The target is the bacterial UPF0235 protein G0Q06_12725.

Target sequence: MSRRISVRVIPNAGRDQVVGLHDGVLKIKLQAVPEDGKANKALCELLAKHFGCLKRKVTIVAGEKSRNKVIEVPGEISLL

Starting antibody Fv, numbered sequentially along each chain: VH: EVQLVESGGGLVQPGGSLRLSCAASGFTISNNFIHWVRQAPGKGLEWVARISLYEGTINYADSVKGRFTISADTSKNTAYLQMNSLRAEDTAVYYCARADRYVDGYTFDYWGQGTLVTVSS VL: DIQMTQSPSSLSASVGDRVTITCRASQDFDGFLAWYQQKPGKAPKLLIYSNKLLESGVPSRFSGSGSGTDFTLTISSLQPEDFATYYCQQTGIIPPTFGQGTKVEIK

Predicted complex (target, then binder):
């Protein structure tokens, strides 16, 4: 059982941060630059830490090359 | 099971008013986005208004701004569309639709059956 | 406002045919695209969300693709129950806007 959430990534931020929901989209700030998968790796690591789950269980299912992404997480986690 | 049931449609003269209701079951409207989307006979879909109780925000299409008011009553799990100063071009089936607060606030995963509003002399 | 233009406006096809419907935005809306199916006298039904993700219970013969301003809905093998009107919708800029619709008829 898994859940899908939409995120919007703001790259080149001062720090990695889960900002909050805005119009049904989870706003995320990342220090990583938006190139060659570095931002995507940082995003999944940040969300795994935020939700308290294994980072391998946080996957991008849509929007891999976009700031607007859909993320799949374990269904048992608590969402905000 | 998730359901949305619209009511309150009917025939009204230009300049008149109607209030539409959208009774929700199977989910809590305070945790979701509720939209009104309309479809003129034989025509496509037009977004009308949105309310988010979670975010405390409301938005309207320009075509209805100042004439329509969207609202909600959480104790009845019901959203409303107050339509004033109605015009012939407001004639349509009005759908109530839900957007999940975690997936996309403008993607409509559940729709009601619609209620017909006819504005005619 | 973002104008969404579908092609074609209508088509006739046989059961088993591959059907492709395109949707073009007047400009990039920095958001997601949804596809809906609507049968006469019924409400629209969500098929595809976030450009390519299948809504629960939607048959795998439906698929979505595209990004930016150009998007495609494909039905890999048309079935009798797929005769309907299909709408695309952008979700990125208020007001959310729909394409004019594509009517799929049985030949």
């Amino acid at each position: 059982m898994s859940r899908r959430i939409s995120v919007r990534v703001i790259p080149n931020a001062g720090r990695d941060q889960v900002v909050g929901l805005h119009d049904g989209v989870l706003k995320i700030k990342l220090q990583a630059v938006p190139e060659d998968g570095k931002a995507n790796k940082a995003l999944c690591e940040l969300l795994a830490k935020h939700f308290g789950c294994l980072k391998r269980k946080v996957t991008i299912v849509a929007g891999e090359k976009s700031r607007n992404k859909v993320i799949e997480v374990p269904g048992e986690i608590s969402l905000l | 099971e998730v359901q949305l049931v619209e009511s309150g449609g009917g025939l009204v003269q230009p300049g008149g008013s109607l209030r539409l209701s959208c009774a929700a079951s199977g989910f809590t409207i305070s945790n979701n986005f509720i939209h009104w989307v309309r479809q003129a006979p034989g025509k496509g879909l037009e977004w009308v208004a949105r309310i988010s109780l979670y975010e405390g925000t409301i938005n309207y299409a320009d075509s209805v701004k100042g004439r329509f008011t969207i609202s909600a009553d959480t104790s009845k799990n019901t959203a409303y569309l107050q339509m004033n100063s109605l015009r012939a071009e407001d004639t349509a089936v009005y759908y109530c639709a839900r957007a999940d607060r975690y997936v996309d606030g403008y993607t409509f995963d559940y729709w009601g059956q619609g209620t017909l509003v006819t504005v005619s002399s | 406002d973002i104008q969404m233009t579908q092609s074609p406006s209508s088509l006739s096809a046989s059961v088993g045919d591959r059907v492709t419907i395109t949707c073009r935005a007047s400009q990039d809306f920095d958001g997601f695209l949804a596809w809906y199916q609507q049968k006469p006298g019924k409400a629209p039904k969500l098929l595809i969300y976030s450009n390519k993700l299948l809504e629960s219970g939607v048959p795998s013969r439906f698929s979505g693709s595209g990004s930016g301003t150009d998007f495609t809905l494909t039905i890999s093998s048309l079935q009798p129950e797929d005769f309907a009107t299909y709408y695309c919708q952008q979700t990125g800029i208020i007001p959310p806007t729909f394409g004019q619709g594509t009517k799929v008829e049985i030949k």

Every structure and binding effect described here is computed rather than measured.

Problem: Heavy Asp104, in CDR-H3, only grazes target Ser6, Asp23 and Gly24. What does D104G do?

Solution: The mutation is predicted to be beneficial and joins the incumbent, the best design so far. Gly104 forms a backbone hydrogen bond with target Gly24, while heavy Val103 loses its bond to Ser6. Removing a negative charge near target Asp23 may explain the gain.

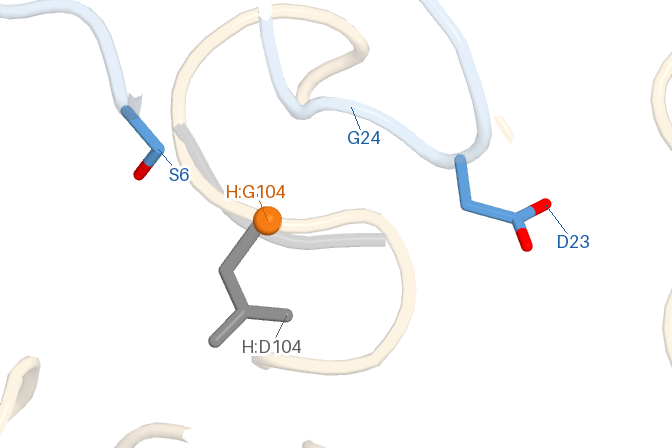
Heavy D104G, with the old side chain gray, the new one orange, and target Ser6, Asp23 and Gly24 blue. Here and below, any dashes link polar atoms that lie close in one sampled model; a bond that most other predictions lack is treated as absent in the text.

Problem: Heavy Ile58, in CDR-H2, has no steady target contact. Heavy Tyr102, in CDR-H3, pairs backbones with target Ser6 and rests against Leu21 and Leu79. How do I58T and Y102V fare together?

Solution: The pair is inferior by the score and is dropped. Thr58 stays out of contact, and light Asp30 gains a salt bridge to target Arg67. Val102 keeps target Ser6 and Leu79 but trades Leu21 for Ile5, perhaps covering this hydrophobic patch less well.

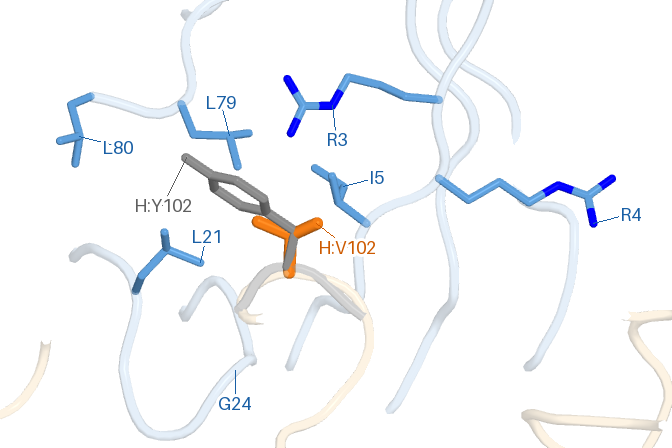
Heavy Y102V with target Ile5, Leu21 and Leu79.

Problem: Heavy Arg101, in CDR-H3, brushes target Leu21, Gly24 and Leu80. What follows from R101I?

Solution: It is predicted to be neutral, so the incumbent stays. Ile101 also makes only glancing contact. Heavy Gly104 gains a hydrogen bond to target Ser6 while heavy Tyr102 leaves Leu21, changes that may cancel.

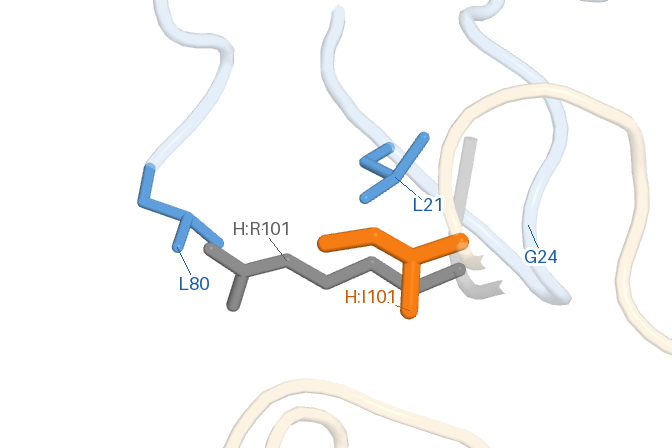
Heavy R101I with target Leu21, Gly24 and Leu80.

Problem: Heavy Tyr54, in CDR-H2, lies against target Leu21, and light Leu53, in CDR-L2, against Val61, Ala62 and Val70. What happens with heavy Y54L plus light L53P?

Solution: The variant is far inferior by the score and cannot be reliably placed on the target. Proline may distort the light loop, but this trial cannot separate the mutations.

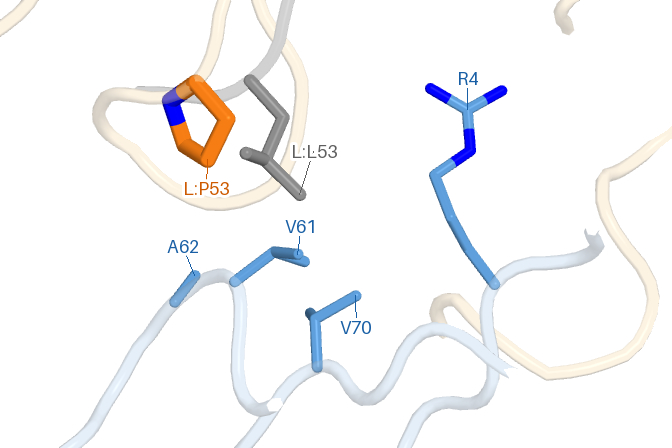
Light L53P with target Val61, Ala62 and Val70.

Problem: Heavy Tyr102 contacts target Ser6, Leu21 and Leu79, while heavy Gly105 pairs backbones with Asp23. What do Y102W and G105P bring?

Solution: By the score they tie with the incumbent, which remains. Trp102 adds target Ile5 and Leu80, and Pro105, lacking an amide hydrogen, simply leans on Asp23. Heavy Val103 regains its bond to target Ser6, but heavy Gly104 loses Gly24. Extra packing may offset the lost backbone pairing.

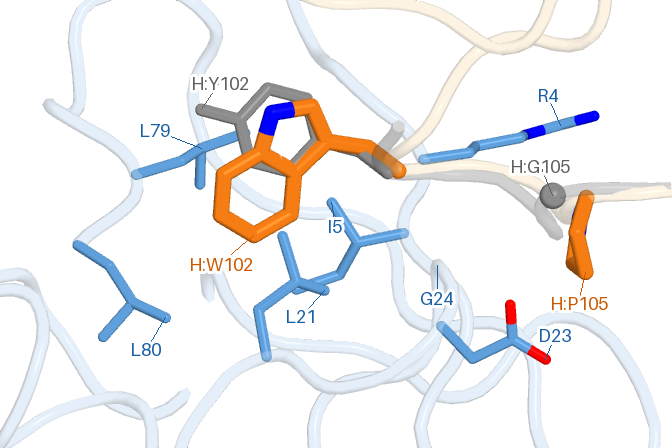
Heavy Y102W and G105P with target Ile5, Leu21, Asp23 and Leu80.

Problem: Heavy Gly104 bonds to the backbone of target Gly24. Does G104N matter?

Solution: The predicted effect is neutral, and glycine stays. Asn104 keeps the bond, and heavy Tyr106 settles against target Asp23. Since asparagine resembles aspartate in size, the earlier gain probably came from losing charge rather than bulk.

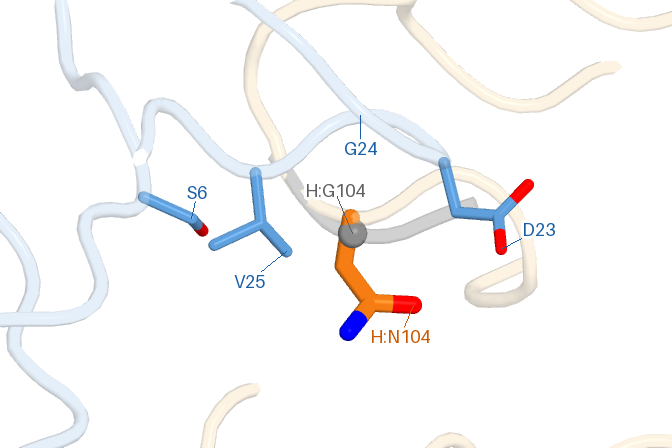
Heavy G104N with target Ser6, Asp23 and Gly24.

Problem: Light Asp30, in CDR-L1, forms a salt bridge with target Arg8 and hydrogen bonds with Asn68. How does D30N compare?

Solution: It is inferior to the incumbent by the score. Asn30 retains only its backbone bond to Asn68, and light Lys52 loses a salt bridge to target Glu64. The negative charge facing Arg8 appears useful.

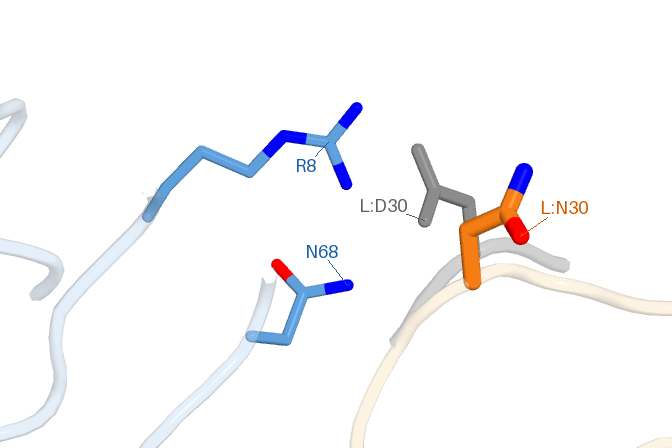
Light D30N with target Arg8 and Asn68.

Problem: Light framework Tyr49 hydrogen-bonds to target Arg4, and light Leu53 covers Val61, Ala62 and Val70. What comes of Y49R with L53P?

Solution: Together they are predicted to be strongly deleterious, and no dependable pose emerges. Arginine could repel Arg4. Proline is again a suspect, though it has not been tested alone.

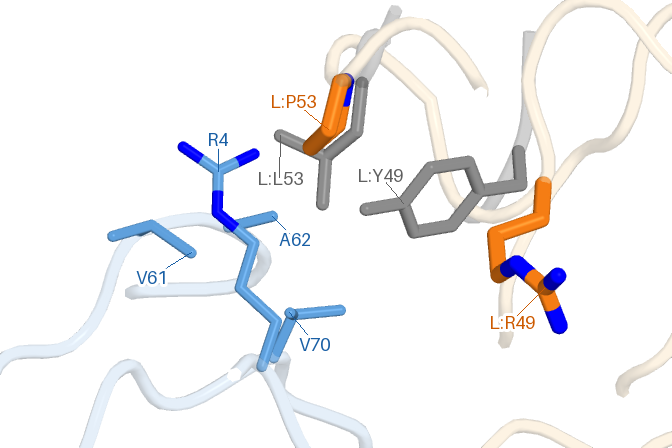
Light Y49R and L53P with target Arg4, Val61, Ala62 and Val70.

Problem: In CDR-L1, light Gly31 skims target Asn68, while light Phe32 spans Asn68, Lys69 and Val70. What is the effect of G31K and F32L?

Solution: The prediction is deleterious. Lys31 finds no lasting partner, and Leu32 reaches only Asn68, suggesting that the broad aromatic ring suits this strand better.

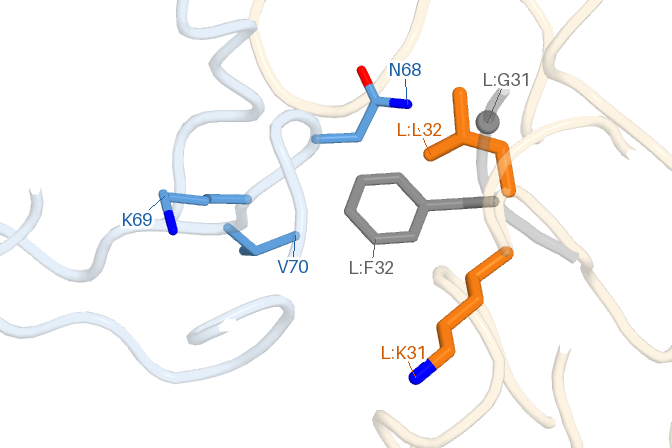
Light G31K and F32L with target Asn68, Lys69 and Val70.

Problem: Heavy Arg101 still hardly meets the target, and heavy Tyr102 still contacts target Ser6, Leu21 and Leu79. What if R101I and Y102V are combined?

Solution: The combination is superior by the score and becomes the incumbent. Ile101 takes over backbone pairing with target Ser6 and nestles among Ile5, Leu21 and Leu26. Val102 moves to Arg4 while still bonding to Ser6. Heavy Gly104 and Gly105 lose their bonds to target Gly24 and Asp23, and light Phe32 adds Gly63.

Neither mutation led to a gain in its earlier trial. Plausibly, isoleucine can enter the hydrophobic patch only once the large tyrosine vacates it.

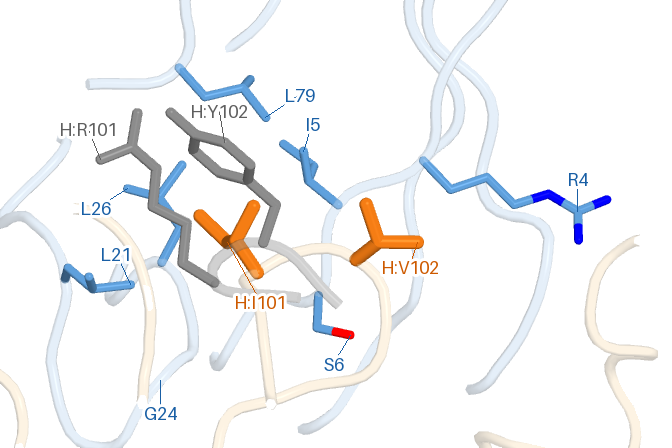
Heavy R101I and Y102V with target Arg4, Ile5, Ser6, Leu21 and Leu26.

Problem: Light Asp30 engages target Arg8 and Asn68, and light Phe32 covers Gly63 and Asn68 through Val70. How do D30G and F32K perform?

Solution: They are far inferior by the score, with no trustworthy pose. Losing the salt bridge and the aromatic packing together is the likely cause.

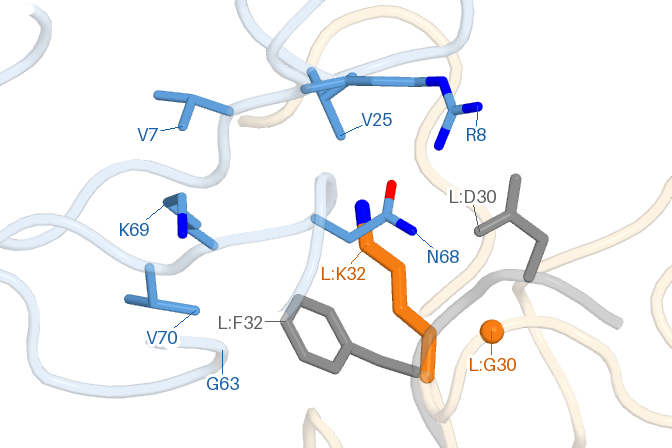
Light D30G and F32K, laid onto the earlier design's pose, with target Arg8, Asn68 and Val70.

Problem: Heavy Glu55, in CDR-H2, touches target His22 and bonds to the backbone of Asp23 and Gly24, close to Asp23's like charge. Heavy Ile101 meets target Ile5, Ser6, Leu21 and Leu26. What about E55D with I101N?

Solution: A strongly deleterious effect is predicted, and the placement becomes uncertain. Aspartate may be too short to reach the loop, or asparagine too polar for the patch.

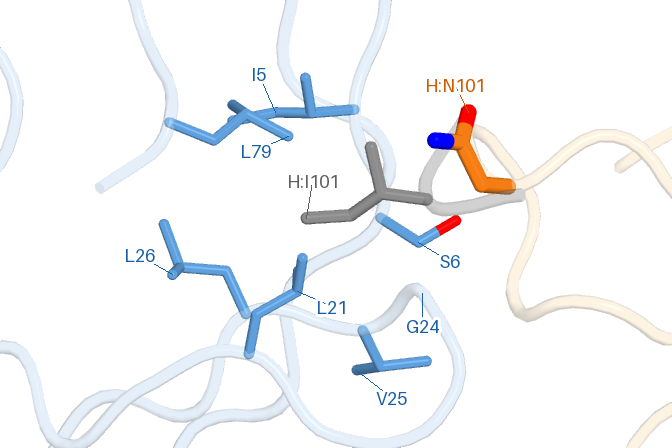
Heavy I101N with target Ile5, Ser6, Leu21 and Leu26.

Problem: Heavy Asp100, in CDR-H3, just reaches target Gly24, while light Phe32 lies across Gly63 and Asn68 through Val70. Where do heavy D100L and light F32Q lead?

Solution: The result is far inferior by the score and yields no reliable contacts. Loss of the ring fits the other Phe32 trials, although each included a second mutation.

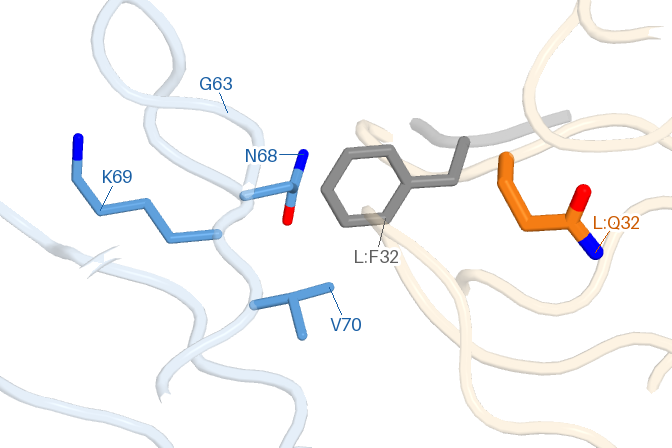
Light F32Q with target Gly63, Asn68, Lys69 and Val70.

Problem: Neither heavy Ile58 nor light Leu33, in CDR-L1, steadily touches the target. What do heavy I58T and light L33V do?

Solution: The pair is predicted to be beneficial, and both are carried forward. Neither new residue makes steady contact. Light Phe32 adds target Ala62, while heavy Phe33 and Arg50 lose their packing and salt bridge, respectively, with target Asp23. These contacts do not readily explain the gain.

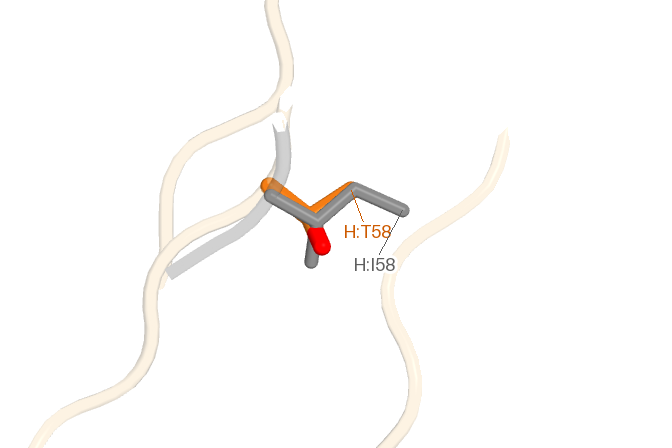
Heavy I58T, with no target residue near enough to draw.

Problem: Light Lys52 rests on target Ala62, beside light Leu53 on Val61, Ala62 and Val70. How do K52I and L53W turn out?

Solution: They are predicted to be strongly deleterious, leaving no convincing pose. Tryptophan may be too bulky here, or the lysine's charge may be missed.

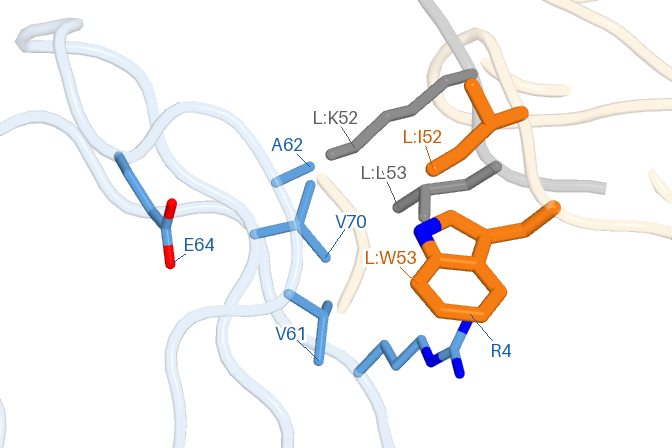
Light K52I and L53W with target Val61, Ala62, Glu64 and Val70.

The best design carries heavy I58T, R101I, Y102V and D104G with light L33V. It is far superior to the start by the score, and its interface is predicted with moderate confidence.

Final sequence: VH: EVQLVESGGGLVQPGGSLRLSCAASGFTISNNFIHWVRQAPGKGLEWVARISLYEGTTNYADSVKGRFTISADTSKNTAYLQMNSLRAEDTAVYYCARADIVVGGYTFDYWGQGTLVTVSS VL: DIQMTQSPSSLSASVGDRVTITCRASQDFDGFVAWYQQKPGKAPKLLIYSNKLLESGVPSRFSGSGSGTDFTLTISSLQPEDFATYYCQQTGIIPPTFGQGTKVEIK

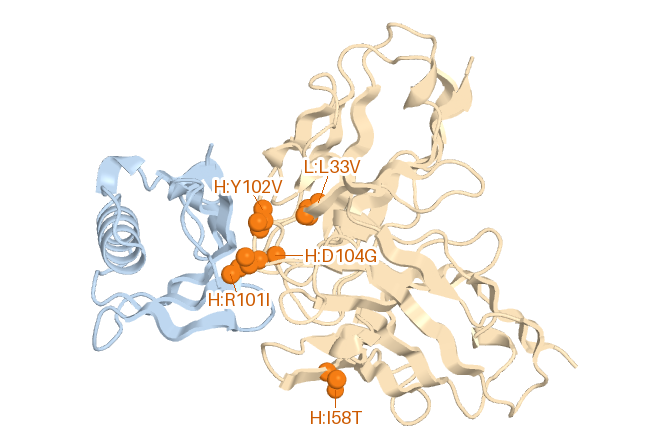
The final complex, with the target pale blue, the binder pale orange and mutated side chains as orange spheres.

On the heavy chain, the predictions favor hydrophobic Ile101 against target Ile5 and Leu21, its backbone paired with Ser6, together with a compact Val102. Heavy position 104 does better uncharged. Heavy Tyr54 and Glu55 hold the target's Leu21 to Gly24 stretch, though neither was tested alone.

On the light chain, they favor an acid at 30 facing target Arg8, an aromatic ring at 32 across Asn68 to Val70, a tyrosine at 49 bonding to Arg4, and a medium-sized hydrophobic residue at 53 against Val61, Ala62 and Val70. They argue against neutralizing light Asp30 and, on the evidence of paired mutations only, against removing the ring at light 32, placing proline or tryptophan at light 53, or making heavy 101 polar once it occupies the hydrophobic patch.